# Nanobody design against a DUF1257 domain-containing protein

Target, from a marine sediment metagenome: MSHYTSVKTKIYEDATLIEVLKEMGYEVSYETNMNNSWGGNRRVNFQIVIPNSDNIGFVRKAGERNFSMVVDWFGVKGVSRREFLPKVMREYSKRIVYRQARAMGYRVEQHVNKKDNSIRMVLRKR

Starting nanobody, numbered sequentially along the chain: QVQLQESGGGLVQAGGSLRLSCAASGRTSSTFAIGWFRQAPGKEREFVATIVLDAGITYYTDSVKGRFTISRDNAKNTVYLQMNSLKPDDTAVYYCAADVSSTASSDIEASMDYWGQGTQVTVSS

In silico complex, binder last:
Amino acid sequence: MSHYTSVKTKIYEDATLIEVLKEMGYEVSYETNMNNSWGGNRRVNFQIVIPNSDNIGFVRKAGERNFSMVVDWFGVKGVSRREFLPKVMREYSKRIVYRQARAMGYRVEQHVNKKDNSIRMVLRKR
Amino acid sequence: QVQLQESGGGLVQAGGSLRLSCAASGRTSSTFAIGWFRQAPGKEREFVATIVLDAGITYYTDSVKGRFTISRDNAKNTVYLQMNSLKPDDTAVYYCAADVSSTASSDIEASMDYWGQGTQVTVSS
């Protein structure tokens, strides 16, 4: 029996999510069947391929606006359960904020707090 | 649907402080960001500060840098704007707004889907 969990996210833009995953160094597969090492299966829109590990998938179900992450953490190796989704959300959100700021004609000054990885941005008019 | 209610406005002397609250209710689980905007008499509404709820990103307009801090209460659906070192130029109606779209196709204000009624902040010299 697999231990797949599904975690709802606030990620809407599939292209932005895929860009983030690739920039984080992951290979993205569009194979819709995701199998774990215990014979479990989930259908996904795409998944990241993790060497010598079960994969992590992303799915937007019919009628749902945002992606969910689908994962069996017992089978995942080399990827931090605690840190993975928070990092994906930070990088996704940075891209959204930068593009919104650019649409307003603003420059962005970014400051990262090393203790908690929080990001403070200051938006300046040209 | 998200409903937003501001509170904490009032009259304060220059150099003083206020804390605004934005209480969110309804279908808040899909909210990407909550922001504060302000409108002074005879001026266009302007961006003040935004927090991206799940990403730990805060961002501010330059004129409030170092004086204002946006934060959230994880146990409640409430976002705060701590306003320190207030100046007469900070006098405005302050609005909170919620972005449930999480897209990059529009500017910050246009990305906001739901708005509160506003709370008056008046800073006297």

All structures and all effects on binding described here are computed, not measured.

## T103I

Binder Thr103 in CDR3 rests against target Tyr12 and Glu13, and its backbone hydrogen-bonds to target Gln100. With isoleucine, the modelled interaction gets weaker. Of those contacts only Tyr12 survives, suggesting that a purely hydrophobic side chain is a poor match beside the acidic Glu13. The starting design remains the template.

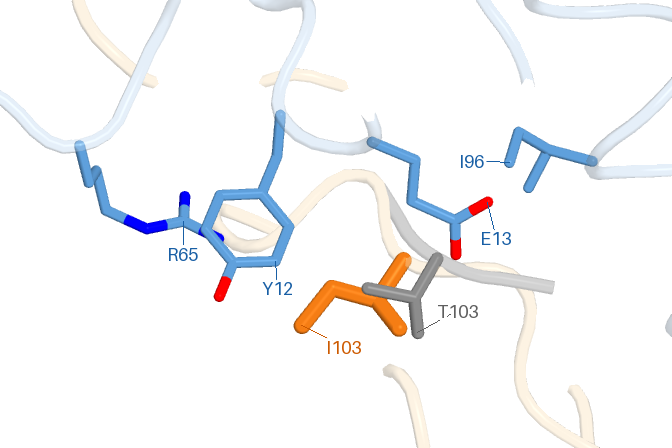
T103I near target Tyr12 and Glu13, with the old side chain gray, the new one orange and target residues blue. Dashes in these pictures mark polar contacts in a single prediction; the discussion ignores those that don't recur across predictions.

## S101A+A104H

In CDR3, Ser101 makes a backbone hydrogen bond to target Arg65. Ala104 makes one to target Glu13 and lies against Ile96 and Arg99 of the target helix.

The pair is expected to enhance affinity and becomes the template. His104 packs against target Glu13, Tyr92 and Ile96 and hydrogen-bonds to Tyr92 and Arg99, while Ala101 makes little contact. Binder Lys65 also gains a salt bridge to target Glu109, though binder residues 102 and 103 lose hydrogen bonds. A polar ring plausibly fills this site better than a methyl group, but neither change is tested alone.

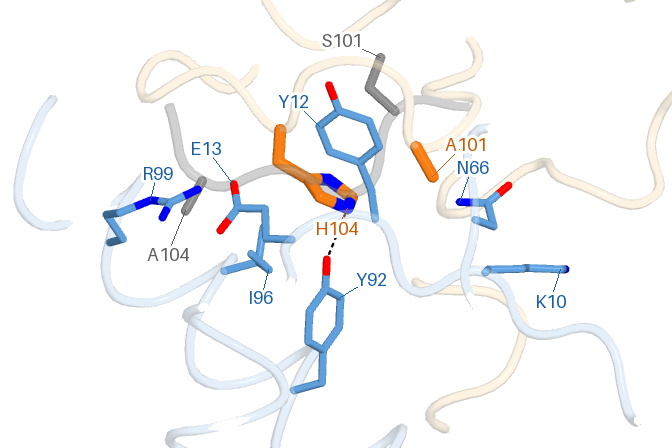
S101A+A104H near target Glu13, Tyr92 and Ile96, with the old binder laid onto the new pose.

## S29Y+S30L+I57L+S105D

Ser29 and Ser30 in CDR1 only brush target Lys10. Ile57 in CDR2 sits against target Ser93, Lys94, Ile119 and Met121, and the CDR3 Ser105 backbone bonds to target Gln100.

The result is a predicted loss, so the template stays. Leu57 keeps the same partners and the larger CDR1 residues add almost nothing. The Gln100 bond and the salt bridge to target Glu109 both disappear, which may account for the decline.

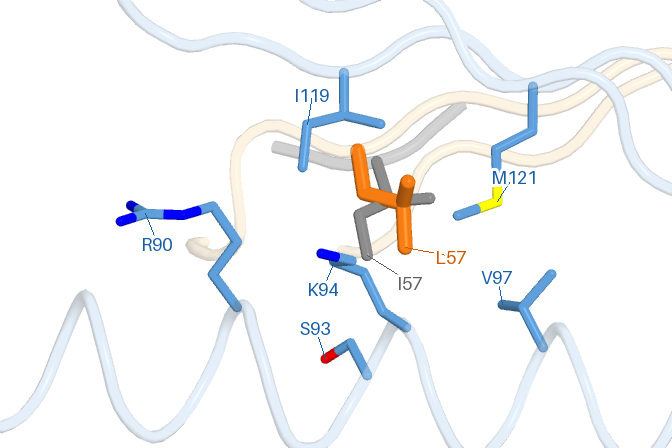
I57L among target Ser93, Lys94, Ile119 and Met121.

## F32L

Phe32 in CDR1 lies against Tyr92, Ser93 and Ile96 of the target helix. Leucine is computed to be strongly unfavorable and is dropped. No reliable pose emerges, so the reason is a guess: a smaller, branched side chain may not cover the helix as the broad ring does.

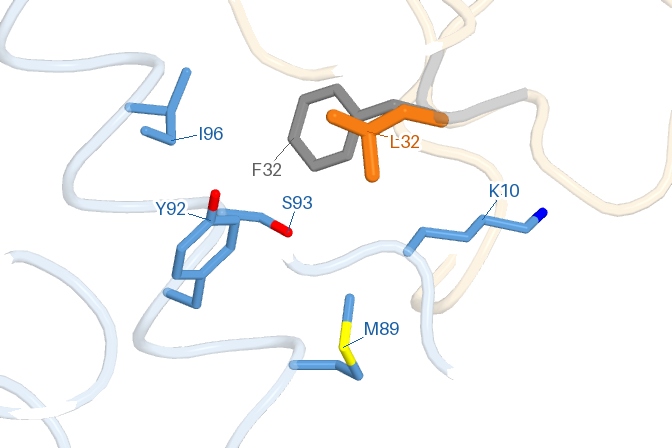
F32L laid onto the earlier design's pose, beside target Tyr92, Ser93 and Ile96.

## A55V

Ala55 in CDR2 grazes target Met89, Arg90 and Ser93. Valine is expected to reduce affinity, and the template keeps alanine. Val55 does pack against Met89 and Arg90, but neighboring binder Gly56 loses its backbone hydrogen bond to target Ile119. In this context, the extra packing apparently fails to pay for that bond.

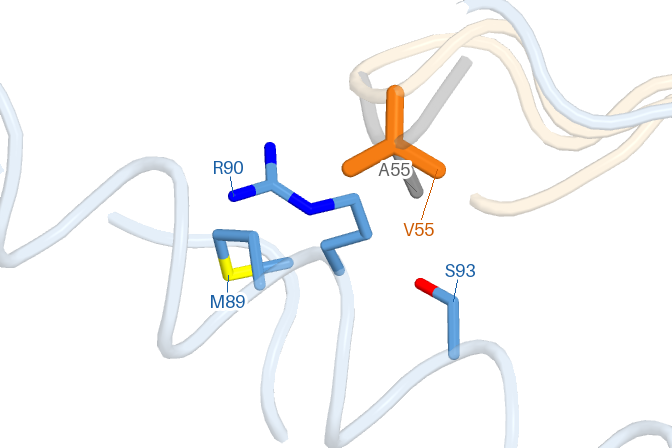
A55V beside target Met89, Arg90 and Ser93.

## F32Y

This candidate adds a hydroxyl to binder Phe32, the ring on target Tyr92, Ser93 and Ile96. The modelled interaction gets stronger, and Tyr32 joins the template. It still packs against Tyr92 and Ser93, though no longer Ile96, and now hydrogen-bonds to Ser93. The likely benefit is keeping the ring while giving the serine a polar partner.

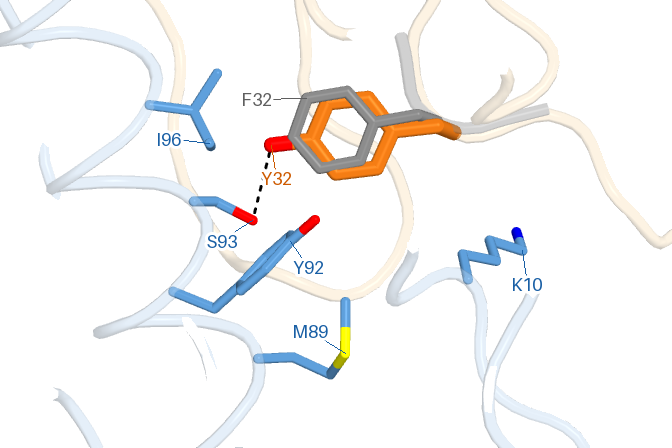
F32Y beside target Tyr92, Ser93 and Ile96.

## A55V+G56N

Binder Ala55 sits lightly by target Met89 and Arg90, and Gly56 pairs backbone to backbone with target Ile119. Predicted affinity is about unchanged, so neither change is kept. Val55 packs against Met89 and Arg90, and Asn56 reaches target Ser118 while preserving the Ile119 bond. Lost packing on target Ser93 and Lys94 may offset these additions.

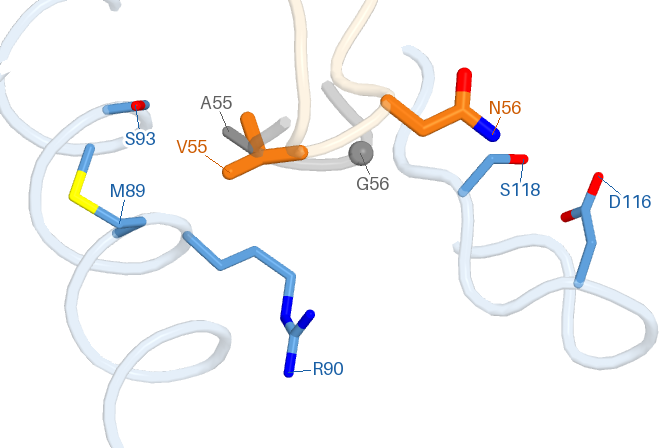
A55V+G56N near target Met89, Arg90 and Ser118.

## S29I+A55T+Y59Q+S106A

Binder Ser29, Ala55 and Ser106 touch the target only lightly, whereas Tyr59 in CDR2 covers target Val97, Met121 and Leu123. Together the changes bring a large predicted loss, with no dependable pose, and are discarded. Replacing an aromatic ring with a polar amide over that hydrophobic patch is the obvious suspect, although it is not isolated.

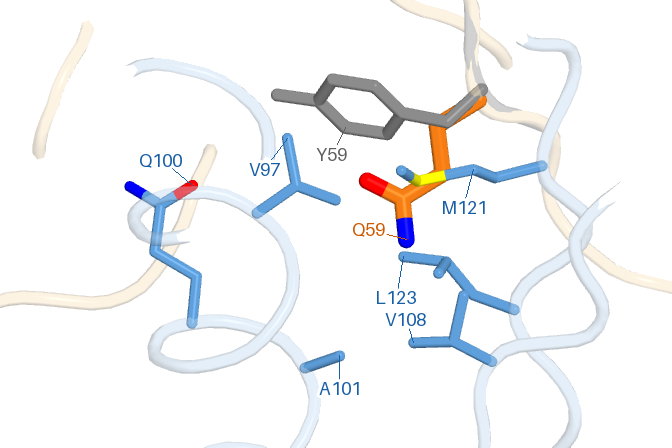
Y59Q laid onto the earlier design's pose, near target Val97, Met121 and Leu123.

## A55V+S106G

Binder Ala55 skims target Met89 and Arg90, and Ser106 in CDR3 skims target Gln100, Ala103 and Met104. The pair is computed to be roughly neutral, and the template stands. Val55 adds its packing and contacts with target Lys10 and Met104 improve, but hydrogen bonds from binder Gly56 to target Ile119 and binder His104 to target Tyr92 are lost. These shifts seem to cancel.

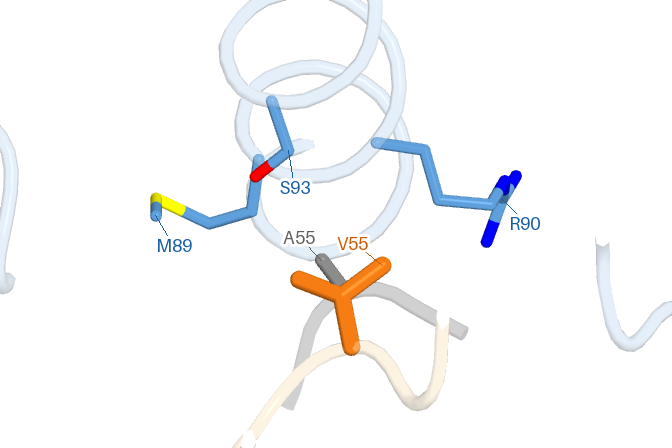
A55V beside target Met89, Arg90 and Ser93.

## Y32H+D107E

Binder Tyr32 packs on the target helix and bonds to its Ser93, while Asp107 in CDR3 has only marginal contact with target Gln100 and Met104. This candidate is expected to reduce affinity sharply and is set aside. It has no trustworthy pose. Histidine may be too small and polar to replace tyrosine, but Glu107 could also contribute.

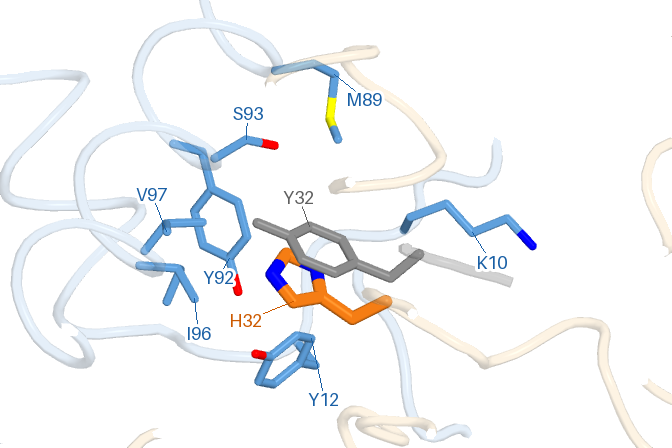
Y32H near target Tyr92, Ser93 and Ile96.

## D54K+A101S

Asp54 in CDR2 forms a salt bridge with target Lys10, and binder Ala101 lies loosely near target Lys10, Tyr12 and Asn66. The modelled interaction gets much weaker, leaving the template as it is. The pose is uncertain, but charge reversal is the likelier cause: it sets lysine against lysine, whereas Ser101 merely restores the starting residue.

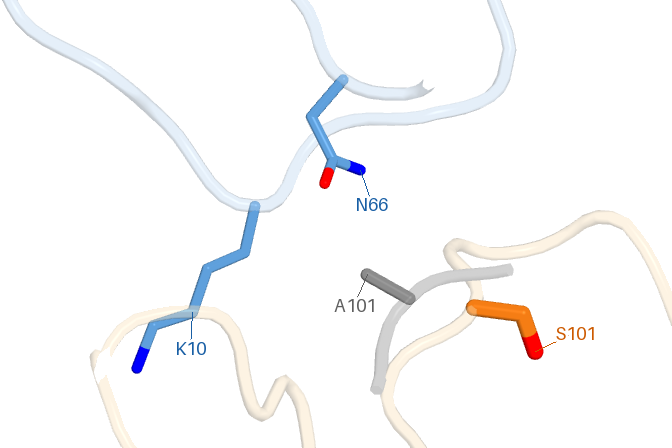
A101S laid onto the earlier design's pose, near target Lys10 and Asn66.

## A55V+D99Q+T103R+S106G

In the template, binder Ala55 is barely in contact with target Met89, Thr103 with target Tyr12 and Arg65, and Ser106 with the target helix. Asp99 in CDR3 has no consistent partner.

The combination gives a predicted gain and becomes the template. Arg103 packs against target Tyr12 and Glu13, Val55 meets target Met89, and Gln99 still has no steady contact. Binder Ser29 and Asp54 add contacts with target Lys10, though the Gly56 backbone bond is lost.

Because A55V+S106G was about neutral on the same template, the gain probably involves T103R, D99Q or both. Arginine's long, positively charged side chain should suit an aromatic and acidic neighborhood, and both changes make CDR3 more positive.

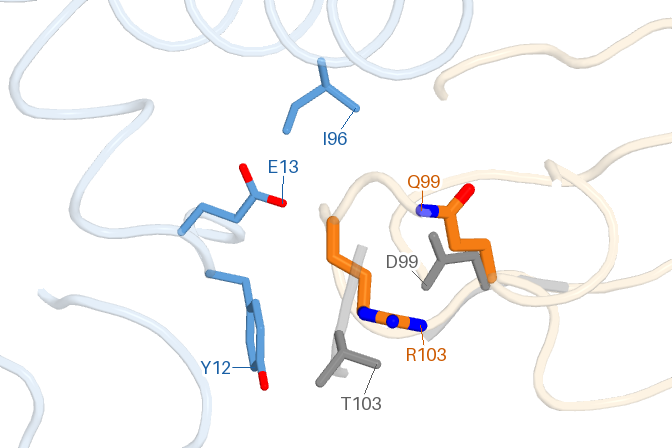
D99Q+T103R with target Tyr12, Glu13 and Ile96, the old binder laid onto the new pose.

## S30Q+D54Y+V100D+S105D

Binder Ser30 grazes target Lys10, while Asp54 holds it in a salt bridge. Binder Val100 rests on target Arg65, and the Ser105 backbone bonds to target Gln100.

The set is computed to be strongly unfavorable and is not kept. Tyr54 packs against target Lys10 and Met89 but cannot form the salt bridge, Asp105 loses steady contact, and binder Thr31 loses its bond to Lys10. A new salt bridge from Asp100 to target Arg65 apparently cannot compensate.

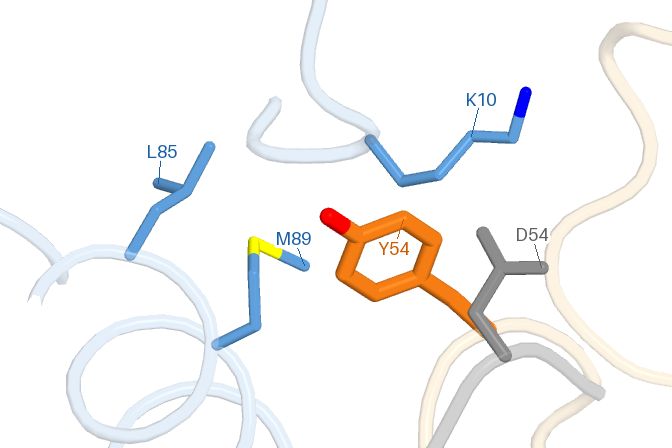
D54Y near target Lys10, Leu85 and Met89.

## S29Y+V55M+R103L+H104D

The binder's Ser29 backbone bonds to target Lys10, Val55 touches target Met89, and Arg103 lies on target Tyr12 and Glu13. Binder His104 now hydrogen-bonds to Glu13 and packs against target Arg99 and Gln100.

A large predicted loss follows, with no convincing pose, and the template is retained. Removing a positive charge and adding a negative one beside Glu13 could be responsible, though the other changes cannot be excluded.

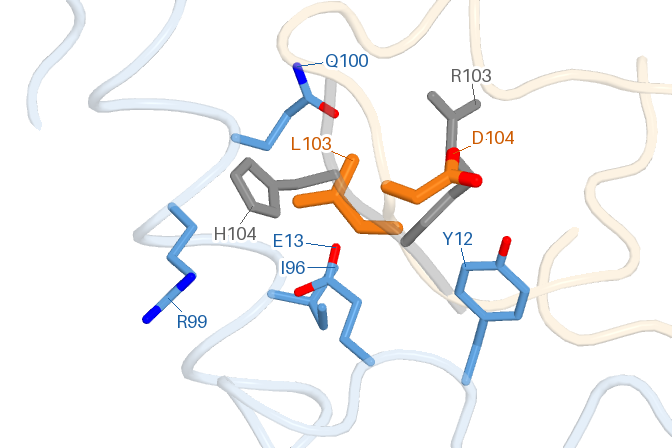
R103L+H104D laid onto the earlier design's pose, near target Tyr12, Glu13 and Arg99.

## T31F+D54F+A101S+S105Y

Binder Thr31 and Asp54 hold target Lys10 through a backbone hydrogen bond and a salt bridge. Ala101 packs against target Tyr12, and Ser105 bonds to target Gln100.

Here the modelled interaction gets far weaker, so the changes are dropped. Each new residue makes only glancing contact, and binder Arg103 loses its packing on target Glu13. The aromatic side chains seem to give up polar bonds without finding useful packing.

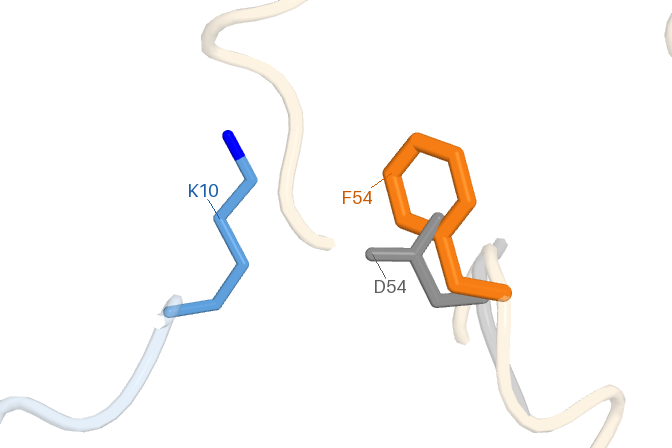
D54F beside target Lys10.

## T58L+H104N

Thr58 in CDR2 pairs through its backbone with target Ile119 and Met121. Binder His104 engages target Glu13, Arg99 and Gln100.

This pair is expected to reduce affinity greatly and is not adopted. Leu58 keeps the backbone pairing and packs on target Arg120, which binder Tyr60 no longer does. Asn104 retains only the backbone bond to Glu13. Losing the histidine ring's contacts is a plausible cause, but T58L may share the blame.

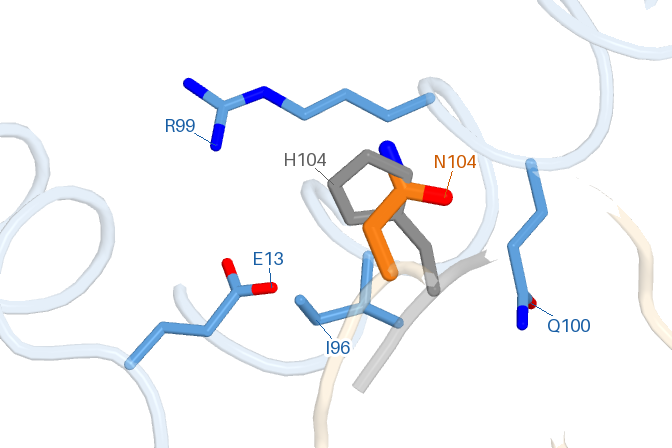
H104N near target Glu13, Ile96, Arg99 and Gln100.

## The best design and what the target favors

The best design carries F32Y+A55V+D99Q+S101A+T103R+A104H+S106G. It has a confidently modelled interface and a large predicted gain over the start.

Final sequence: QVQLQESGGGLVQAGGSLRLSCAASGRTSSTYAIGWFRQAPGKEREFVATIVLDVGITYYTDSVKGRFTISRDNAKNTVYLQMNSLKPDDTAVYYCAAQVASRHSGDIEASMDYWGQGTQVTVSS

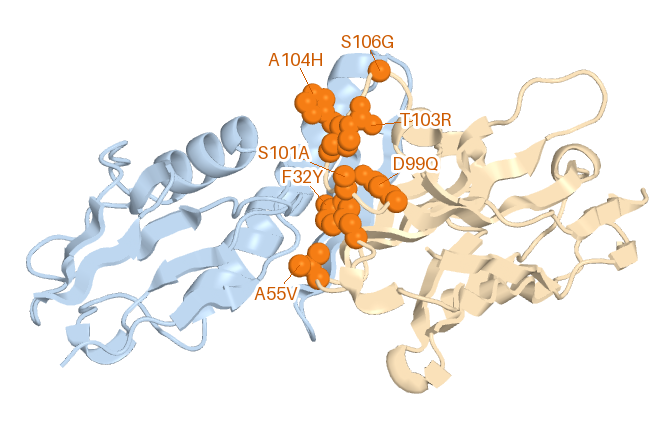
The final complex, with the target pale blue, the binder pale orange and the changed side chains as orange spheres.

The predictions favor keeping the backbone pairing of binder Thr58, Tyr60 and Asp62 with the target strand at Ile119, Met121 and Leu123. Beside it, binder Ile57 and Tyr59 supply hydrophobic cover, while framework Asp62 and Lys65 form salt bridges with target Arg124 and Glu109.

On the target helix, they favor a large aromatic ring at binder position 32, preferably tyrosine for its bond to Ser93. This is the only gain traced to a single change. Around the target loop, they favor an acid at binder 54 facing Lys10, and arginine at 103 with histidine at 104 facing Tyr12 and Glu13, although that evidence comes from combined changes.

They disfavor leucine at binder 32 and isoleucine at 103. Less certainly, they argue against removing the charge at 54, the rings at 59 and 104, or the serine at 105. Extra bulk deserves caution too: Val55 adds packing but is a predicted loss alone, and it is tolerated only in later combinations.